Student: What does the starting design look like on its target, a chorismate mutase from Alphaproteobacteria?

Target: MKKFNTIEEIRNEIDKLDLKIVELISQRKDLVSEVVKLKRKDQIIDQERIDQILKKLNLEAKKRGIPEVMIEKLWDIMIKSFIKYEEEIYDEVHKK

Starting antibody Fv: VH: QVQLVQSGAEVKKPGASVKVSCKAFGYINAFSKIHWVRQAPGQGLEWVGWIVLYKGETNYAQKFQGRVTMTRDTSISTAYMELSRLRSDDTAVYYCARSRFFTKGLDIWGQGTMVTVSS VL: DIQMTQSPSSVSASVGDRVTIACRASESISDDLNWYQQRPGKAPQLLIYAASTLQSGVPSRFSGSGSGTDFTLTINSLQPEDFATYYCQQSYSSRSTFGGGTKLEIK

Structure prediction before any mutation:
């Protein structure tokens, strides 16, 4: 466990971690861009898939000691944001 | 904390329709389902159906197909159940309740809405 | 639709007793079976989900068991507040169903 003596030291590590999180979101965006090429428009909102994602991440949060509501709220916004993104790019990626 | 608050009691004549509301206070995930469950006086619980808040997808018990319509207004975090062509045996307390993707159980219940159908 | 049969329909017991309530599904529902307590004049409350998992805040004297078609709710060392009606519910199918209920009365 890394030892910290100041708030500033901890904040610097949080800043580094936030950049890694943004990079992972960028990778997620690239994968979503690929999958939307394979979807019909009525498949963009897939409740069964959304249920599977939320169930899986809730179980992972429990294993890691992350407050359940924290992950639930974050992926509520994440999924909504990516649904909007898929809707926005749908016509462009389906151009032939 | 999450709370479901339902609209007030209704008295209706046979053949009429009733629309019951269920407003969520506190955090509720947009992909949650709101279930409707009714209980006639002195009787057990009867599942009516559910609606997904985000997409509005519904599923109804076979008994209610063609008579029930569930809707929602996400801007005010409210679900609705409308039951048409009412008969006296539709007299019951109507509950809304939330299930989450993980538990599948109905962990938060509204207070219930009494609907009385009488001439 | 999946039929849920509860037994007994009522039971009379004393404080401190152990009570067992059965619920049987007309076809396999895996472990997608929930138990609810309803006190007179109140909305139901979730006790157990996934056949055996206690809902947060539920006393440990409640336990659930079973899988497939046969399920049991057990109340160890019955307390005065446990006199209520108990319902099982399958959440396996997209169209859920409840059992007929078991009324637990004080002897």
């Amino acid at each position: 466990m890394k030892k910290f003596n100041t708030i500033e030291e901890i904040r610097n590590e949080i800043d580094k971690l936030d950049l890694k999180i943004v990079e992972l979101i960028s990778q997620r965006k690239d994968l979503v861009s690929e999958v939307v090429k394979l979807k019909r428009k009525d498949q963009i909102i897939d409740q069964e898939r959304i249920d599977q994602i939320l169930k899986k991440l809730n179980l992972e949060a429990k294993k890691r000691g992350i407050p359940e509501v924290m992950i639930e709220k974050l992926w509520d916004i994440m999924i909504k944001s990516f649904i909007k993104y898929e809707e926005e790019i749908y016509d462009e990626v389906h151009k032939k | 904390q999450v709370q479901l608050v339902q609209s007030g009691a209704e008295v209706k004549k046979p053949g009429a329709s009733v629309k019951v509301s269920c407003k969520a206070f506190g955090y509720i995930n947009a992909f949650s389902k709101i279930h409707w469950v009714r209980q006639a006086p002195g009787q057990g619980l009867e599942w009516v159906g559910w609606i997904v808040l985000y997409k509005g997808e519904t599923n109804y018990a076979q008994k209610f197909q063609g008579r029930v319509t569930m809707t929602r207004d996400t801007s005010i975090s409210t679900a609705y159940m409308e039951l048409s062509r009412l008969r006296s045996d539709d007299t019951a307390v109507y509950y809304c309740a939330r299930s989450r993707f993980f538990t599948k159980g109905l962990d938060i219940w509204g207070q219930g809405t009494m609907v009385t159908v009488s001439s | 639709d999946i039929q849920m049969t509860q037994s007994p329909s009522s039971v009379s017991a004393s404080v401190g007793d152990r009570v067992t309530i059965a619920c049987r599904a007309s076809e396999s529902i895996s472990d997608d079976l929930n138990w609810y307590q309803q006190r007179p004049g109140k909305a139901p409350q979730l006790l157990i989900y996934a056949a055996s998992t206690l809902q947060s805040g539920v006393p440990s004297r409640f336990s659930g068991s079973g899988s497939g078609t046969d399920f049991t709710l057990t109340i160890n060392s019955l307390q005065p507040e446990d006199f209520a009606t108990y319902y099982c519910q399958q959440s396996y199918s997209s169209r859920s169903t409840f059992g007929g209920g078991t009324k637990l009365e004080i002897k």

Tutor: The structures and binding effects here are a prediction model's presumably sensible estimates, not measurements. HC and LC mark the antibody's heavy and light chains, each numbered sequentially.

The HC loops cover a mostly helical site. In the first, Tyr27, Asn29 and Ala30 gather around target Glu72 and Asp76, Phe31 lies on a hydrophobic patch, and Lys33 pairs with target Asp51. The second loop sits by target Ile45 and Gln47. In the third, Arg100 pairs with target Glu68 and Glu72, while Phe101 and Phe102 touch target Asn58.

Student: What does changing HC asparagine 29 to phenylalanine do?

Tutor: It is predicted to be harmful. Asparagine hydrogen-bonds to the backbone of target Glu72 and rests against Asp76. A phenyl ring cannot make that bond, though the mutant's placement is too uncertain to confirm this as the cause.

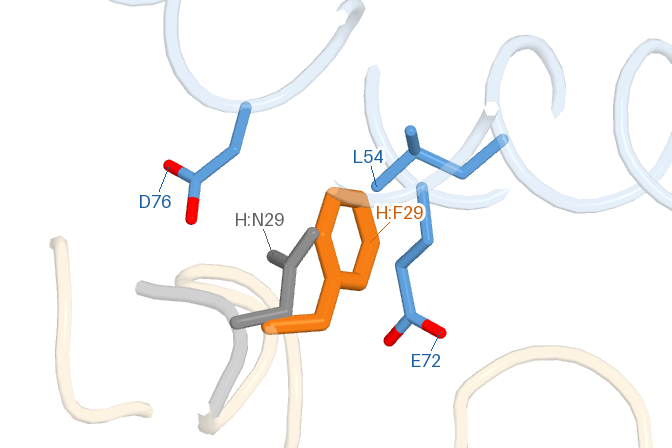
HC asparagine 29 (gray) to phenylalanine (orange), overlaid on the earlier pose, with target Leu54, Glu72 and Asp76 in blue. Here and below, any dashes link polar atoms that lie close in one sampled model; only those that persist from model to model count as bonds in the text.

Student: And HC asparagine 29 to tyrosine?

Tutor: This too is predicted to be harmful, and no reliable pose emerges. Perhaps the spot beside target Glu72 suits a small amide better than any large ring.

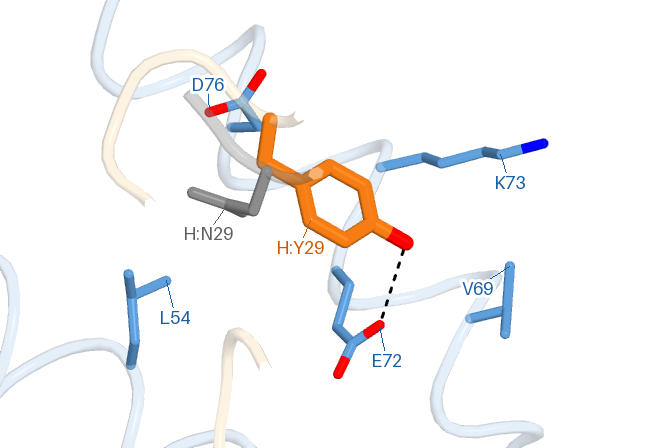
HC asparagine 29 to tyrosine, near target Glu72, Lys73 and Asp76.

Student: What about HC tyrosine 27 to aspartate?

Tutor: The prediction is that it is harmful. Tyrosine lies against target Glu72 and Lys73, hydrogen-bonding to Asp76 and the Glu72 backbone. The mutant cannot be placed with confidence, but a short, negative side chain plausibly fits poorly among acidic neighbors.

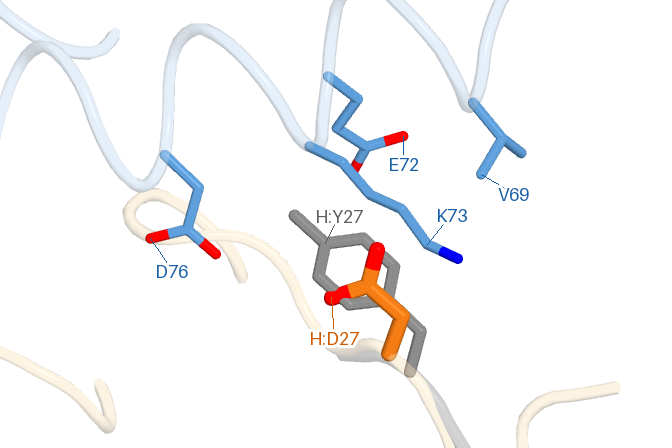
HC tyrosine 27 to aspartate, overlaid on the earlier pose, with target Glu72, Lys73 and Asp76.

Student: And HC tyrosine 27 to phenylalanine?

Tutor: That is predicted to be harmless, with no gain, so the starting design remains the current lead. The hydrogen bonds go, but the ring touches target Glu72, Lys73 and Asp76, suggesting that it matters more than the hydroxyl.

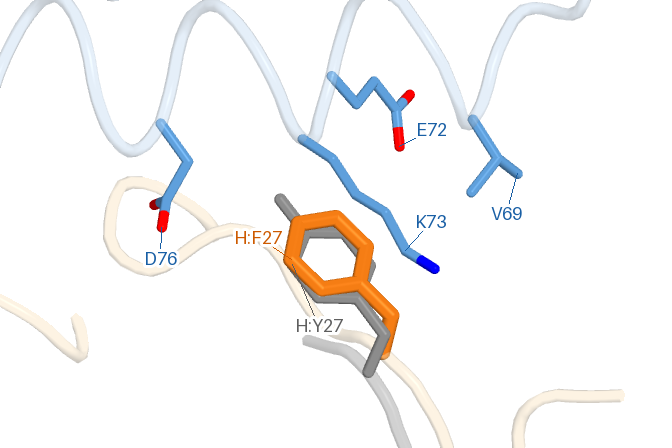
HC tyrosine 27 to phenylalanine, beside target Glu72, Lys73 and Asp76.

Student: How does HC alanine 30 to serine fare?

Tutor: It is predicted to be helpful, and this mutant becomes the current lead. Serine keeps alanine's backbone hydrogen bond to target Asp76, while its hydroxyl adds bonds to Asp76 and Lys80. These apparently outweigh the loss of HC Asn29's bond to target Glu72.

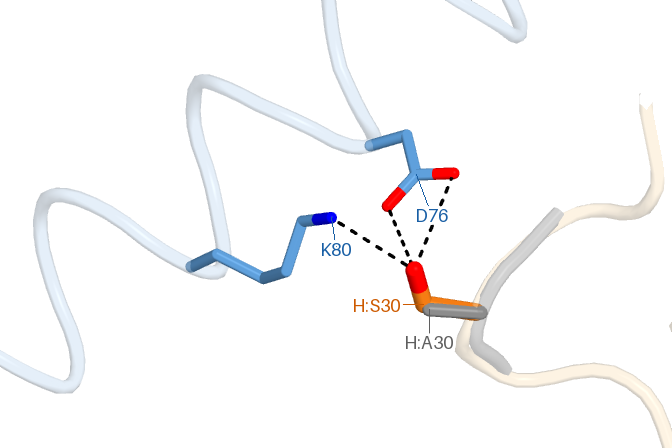
HC alanine 30 to serine, with target Asp76 and Lys80.

Student: What follows from HC serine 30 to tyrosine?

Tutor: A very harmful effect is predicted, so serine stays. There is no dependable pose, but tyrosine is probably too bulky to sit where serine meets target Asp76 and Lys80.

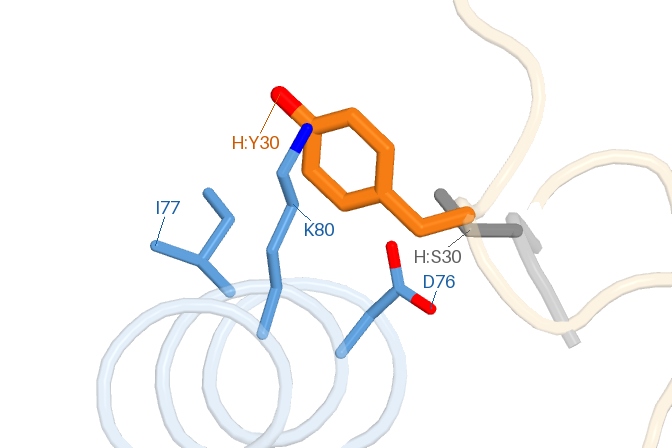
HC serine 30 to tyrosine, near target Asp76, Ile77 and Lys80.

Student: What about HC phenylalanine 102 to serine?

Tutor: Predicted to be helpful, it joins Ser30 in the current lead. Just before this mutation the ring leans on target Lys55, whereas serine has no stable partner. The salt bridge from HC Lys33 to target Asp51, which lapses in the Ser30 mutant, returns. Shedding bulk may let the loops settle better.

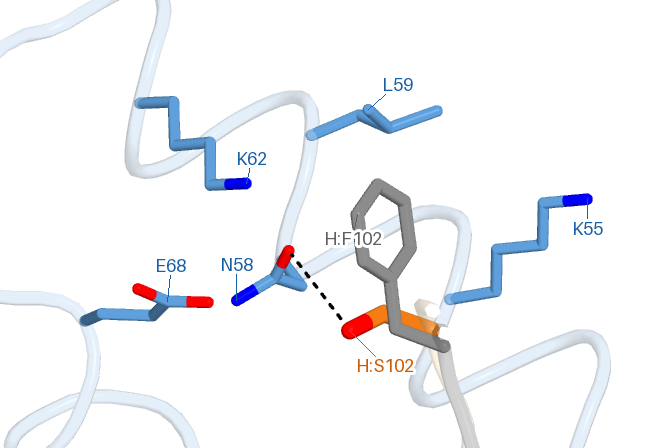
HC phenylalanine 102 to serine, with target Lys55, Asn58 and Lys62.

Student: And HC lysine 55 to leucine?

Tutor: That mutation is predicted to be harmful. Leucine still touches target Ile45 but cannot make lysine's hydrogen bond to its backbone. HC Tyr54 also loses contact with target Ile45 and Ile83, so the bond may steady this loop.

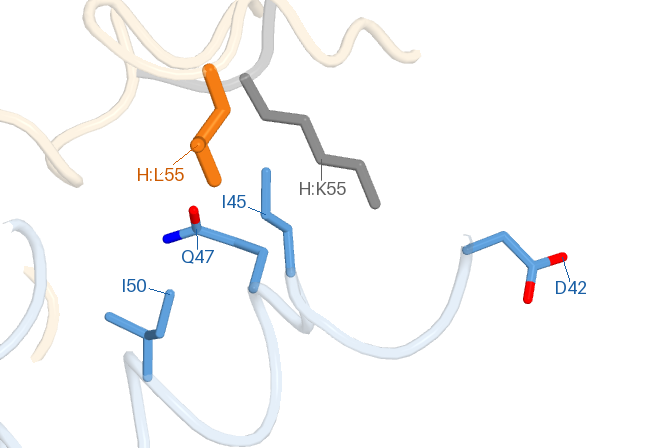
HC lysine 55 to leucine, near target Asp42, Ile45 and Gln47.

Student: What does HC lysine 33 to arginine do?

Tutor: Arginine is predicted to be helpful and is carried forward with both serines. Either residue forms a salt bridge with target Asp51, so the contacts alone do not explain the gain. Arginine's broader charged group may meet the carboxylate more favorably.

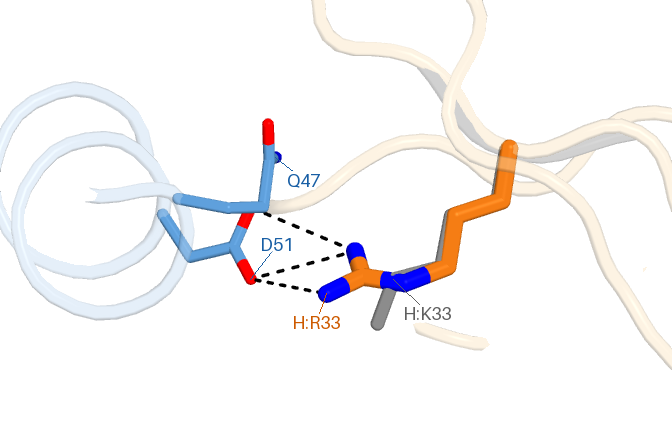
HC lysine 33 to arginine, with target Gln47 and Asp51.

Student: How about HC phenylalanine 31 to leucine?

Tutor: It is predicted to be severely harmful. Phenylalanine nestles among target Ile50, Leu54, Ile79, Lys80 and Ile83, with its backbone bonded to Gln47. The mutant's pose is uncertain, but leucine, although hydrophobic, may be too small to span the patch.

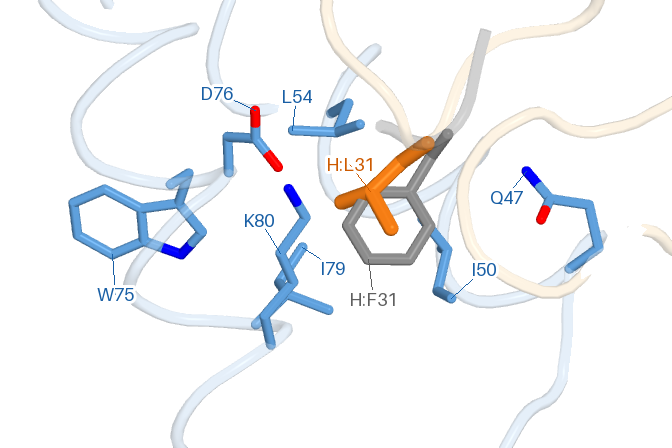
HC phenylalanine 31 to leucine, with target Ile50, Leu54, Ile79 and Lys80.

Student: And HC valine 52 to alanine?

Tutor: This one is predicted to be harmful. Valine rests against target Gln47, which alanine only grazes, so the branched side chain seems to fill useful space.

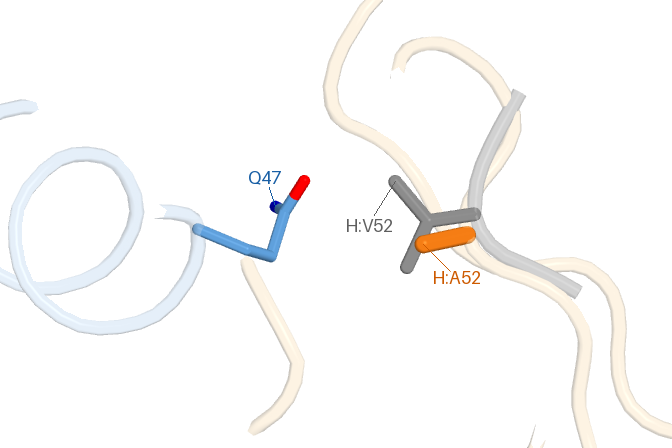
HC valine 52 to alanine, beside target Gln47.

Student: What happens with HC tyrosine 54 to glutamine?

Tutor: The change is predicted to be very harmful. Tyrosine covers target Ile45, Lys80 and Ile83, while glutamine keeps only Lys80. A flexible amide is probably a poor substitute for a ring against the isoleucines.

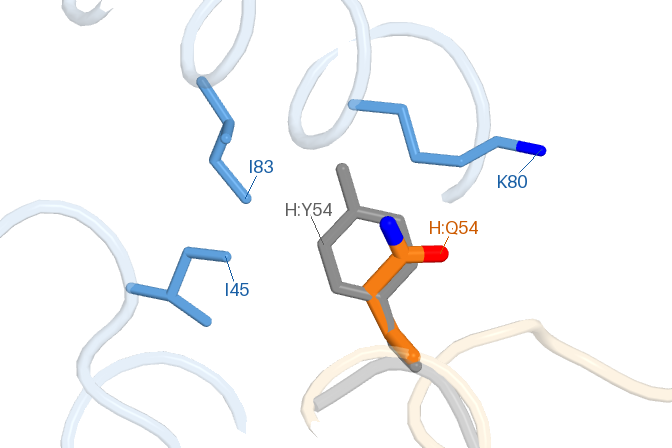
HC tyrosine 54 to glutamine, with target Ile45, Lys80 and Ile83.

Student: And HC arginine 33 to asparagine?

Tutor: Asparagine is predicted to be harmful. Shorter and uncharged, it gives up the salt bridge to target Asp51 and finds no lasting contact in exchange.

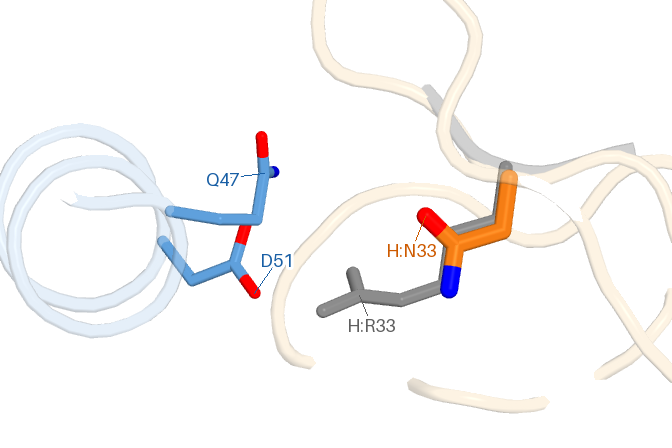
HC arginine 33 to asparagine, near target Gln47 and Asp51.

Student: How does HC phenylalanine 31 to histidine fare?

Tutor: A strongly harmful effect is predicted. Histidine retains the backbone bond to target Gln47 and touches Ile50 and Leu54, but loses Ile79, Lys80 and Ile83. HC Tyr54 also parts from target Ile45. Together with leucine, this suggests the position needs both size and a nonpolar ring.

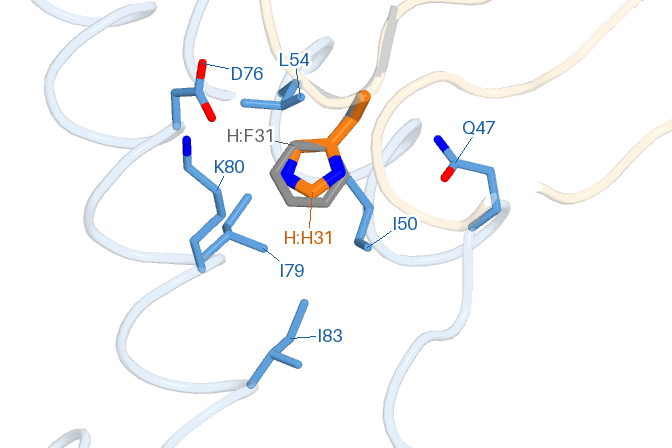
HC phenylalanine 31 to histidine, with target Ile50, Leu54, Ile79 and Ile83.

Student: What about HC arginine 33 to glycine?

Tutor: It is predicted to be harmful, so arginine stays. The bridge to target Asp51 disappears, as does the one from HC Arg100 to target Glu72. As with asparagine, losing a long, positive side chain is the likely cost.

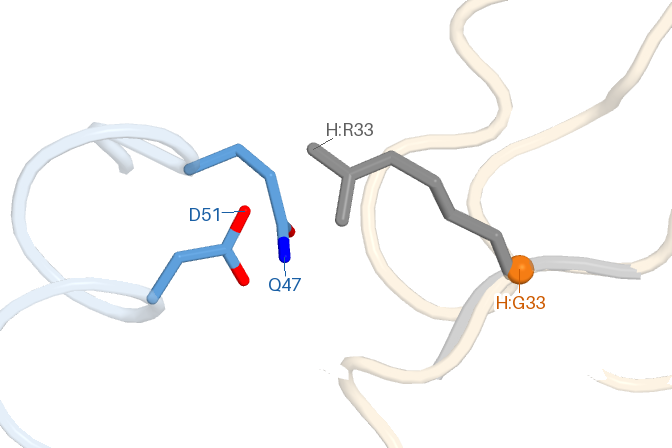
HC arginine 33 to glycine, near target Gln47 and Asp51.

Student: And HC phenylalanine 101 to leucine?

Tutor: Leucine is predicted to be harmless but no better, leaving the current lead unchanged. It keeps contact with target Leu54 and Asn58 and drops Asp51, Lys55 and Glu72, so the ring's wider reach seems to contribute little.

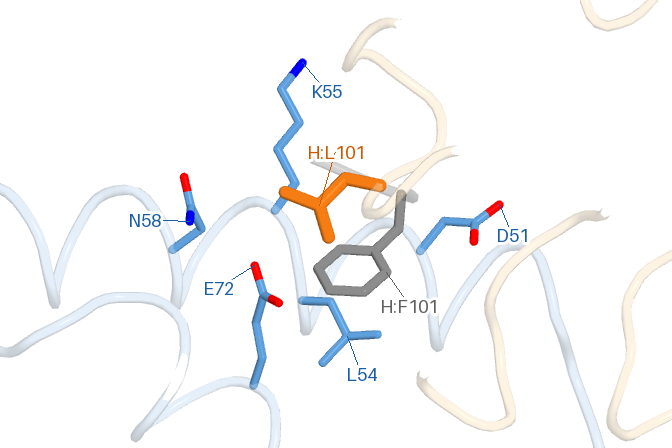
HC phenylalanine 101 to leucine, with target Leu54, Lys55 and Asn58.

Student: What does HC phenylalanine 101 to proline do?

Tutor: It is predicted to be helpful and enters the current lead. Of the ring's partners, proline keeps only target Leu54, which also gains contact with HC Ser102 and loses it with HC Phe31. These shifts do not clearly explain the benefit; proline may hold the loop in a suitable shape.

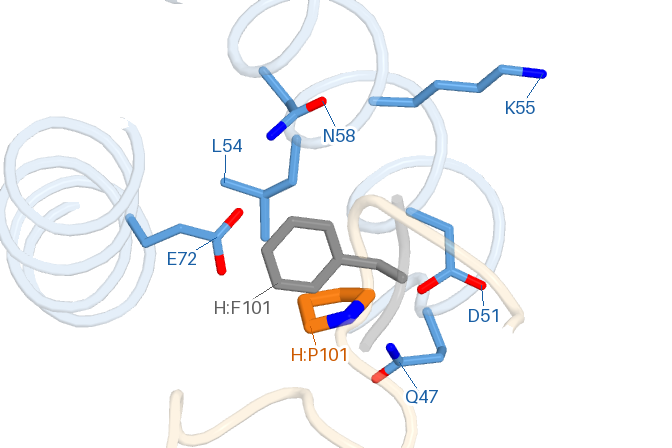
HC phenylalanine 101 to proline, with target Asp51, Leu54 and Asn58.

Student: Which design ranks best overall?

Tutor: The one combining HC Ser30, Arg33, Pro101 and Ser102: VH: QVQLVQSGAEVKKPGASVKVSCKAFGYINSFSRIHWVRQAPGQGLEWVGWIVLYKGETNYAQKFQGRVTMTRDTSISTAYMELSRLRSDDTAVYYCARSRPSTKGLDIWGQGTMVTVSS VL: DIQMTQSPSSVSASVGDRVTIACRASESISDDLNWYQQRPGKAPQLLIYAASTLQSGVPSRFSGSGSGTDFTLTINSLQPEDFATYYCQQSYSSRSTFGGGTKLEIK

It is predicted to be far better than the start, with a confidently modelled interface. There, HC Asn29 again bonds to the target Glu72 backbone, HC Ser102 touches target Leu54 and Asn58 and bonds to Glu72, and LC Tyr49 hydrogen-bonds to target Lys62.

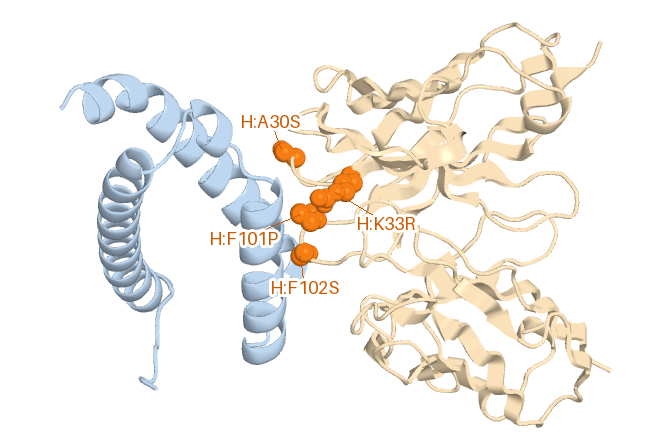
The final complex, with the target pale blue, the binder pale orange and side chains that differ from the start as orange spheres.

Student: So what does this target want from a binder?

Tutor: The predictions favor large aromatic rings at HC 31 and 54, against the target's isoleucines, and a ring at HC 27, where the hydroxyl is optional. They favor small polar residues at HC 29 and 30 near target Asp76, and a long positive side chain, preferably arginine, at HC 33 facing target Asp51. HC Val52 and Lys55 appear worth keeping for their fit to target Gln47 and the Ile45 backbone. HC Arg100 complements the target's glutamates, though no mutant tests it.

They disfavor bulky rings at HC 29 and 30, aspartate at HC 27, smaller substitutes at HC 31, 52 and 54, and the neutral replacements tried at HC 33 and 55. At HC 101 and 102 they prefer proline and serine to phenylalanine, so a side chain that touches more of the target does not always improve predicted binding.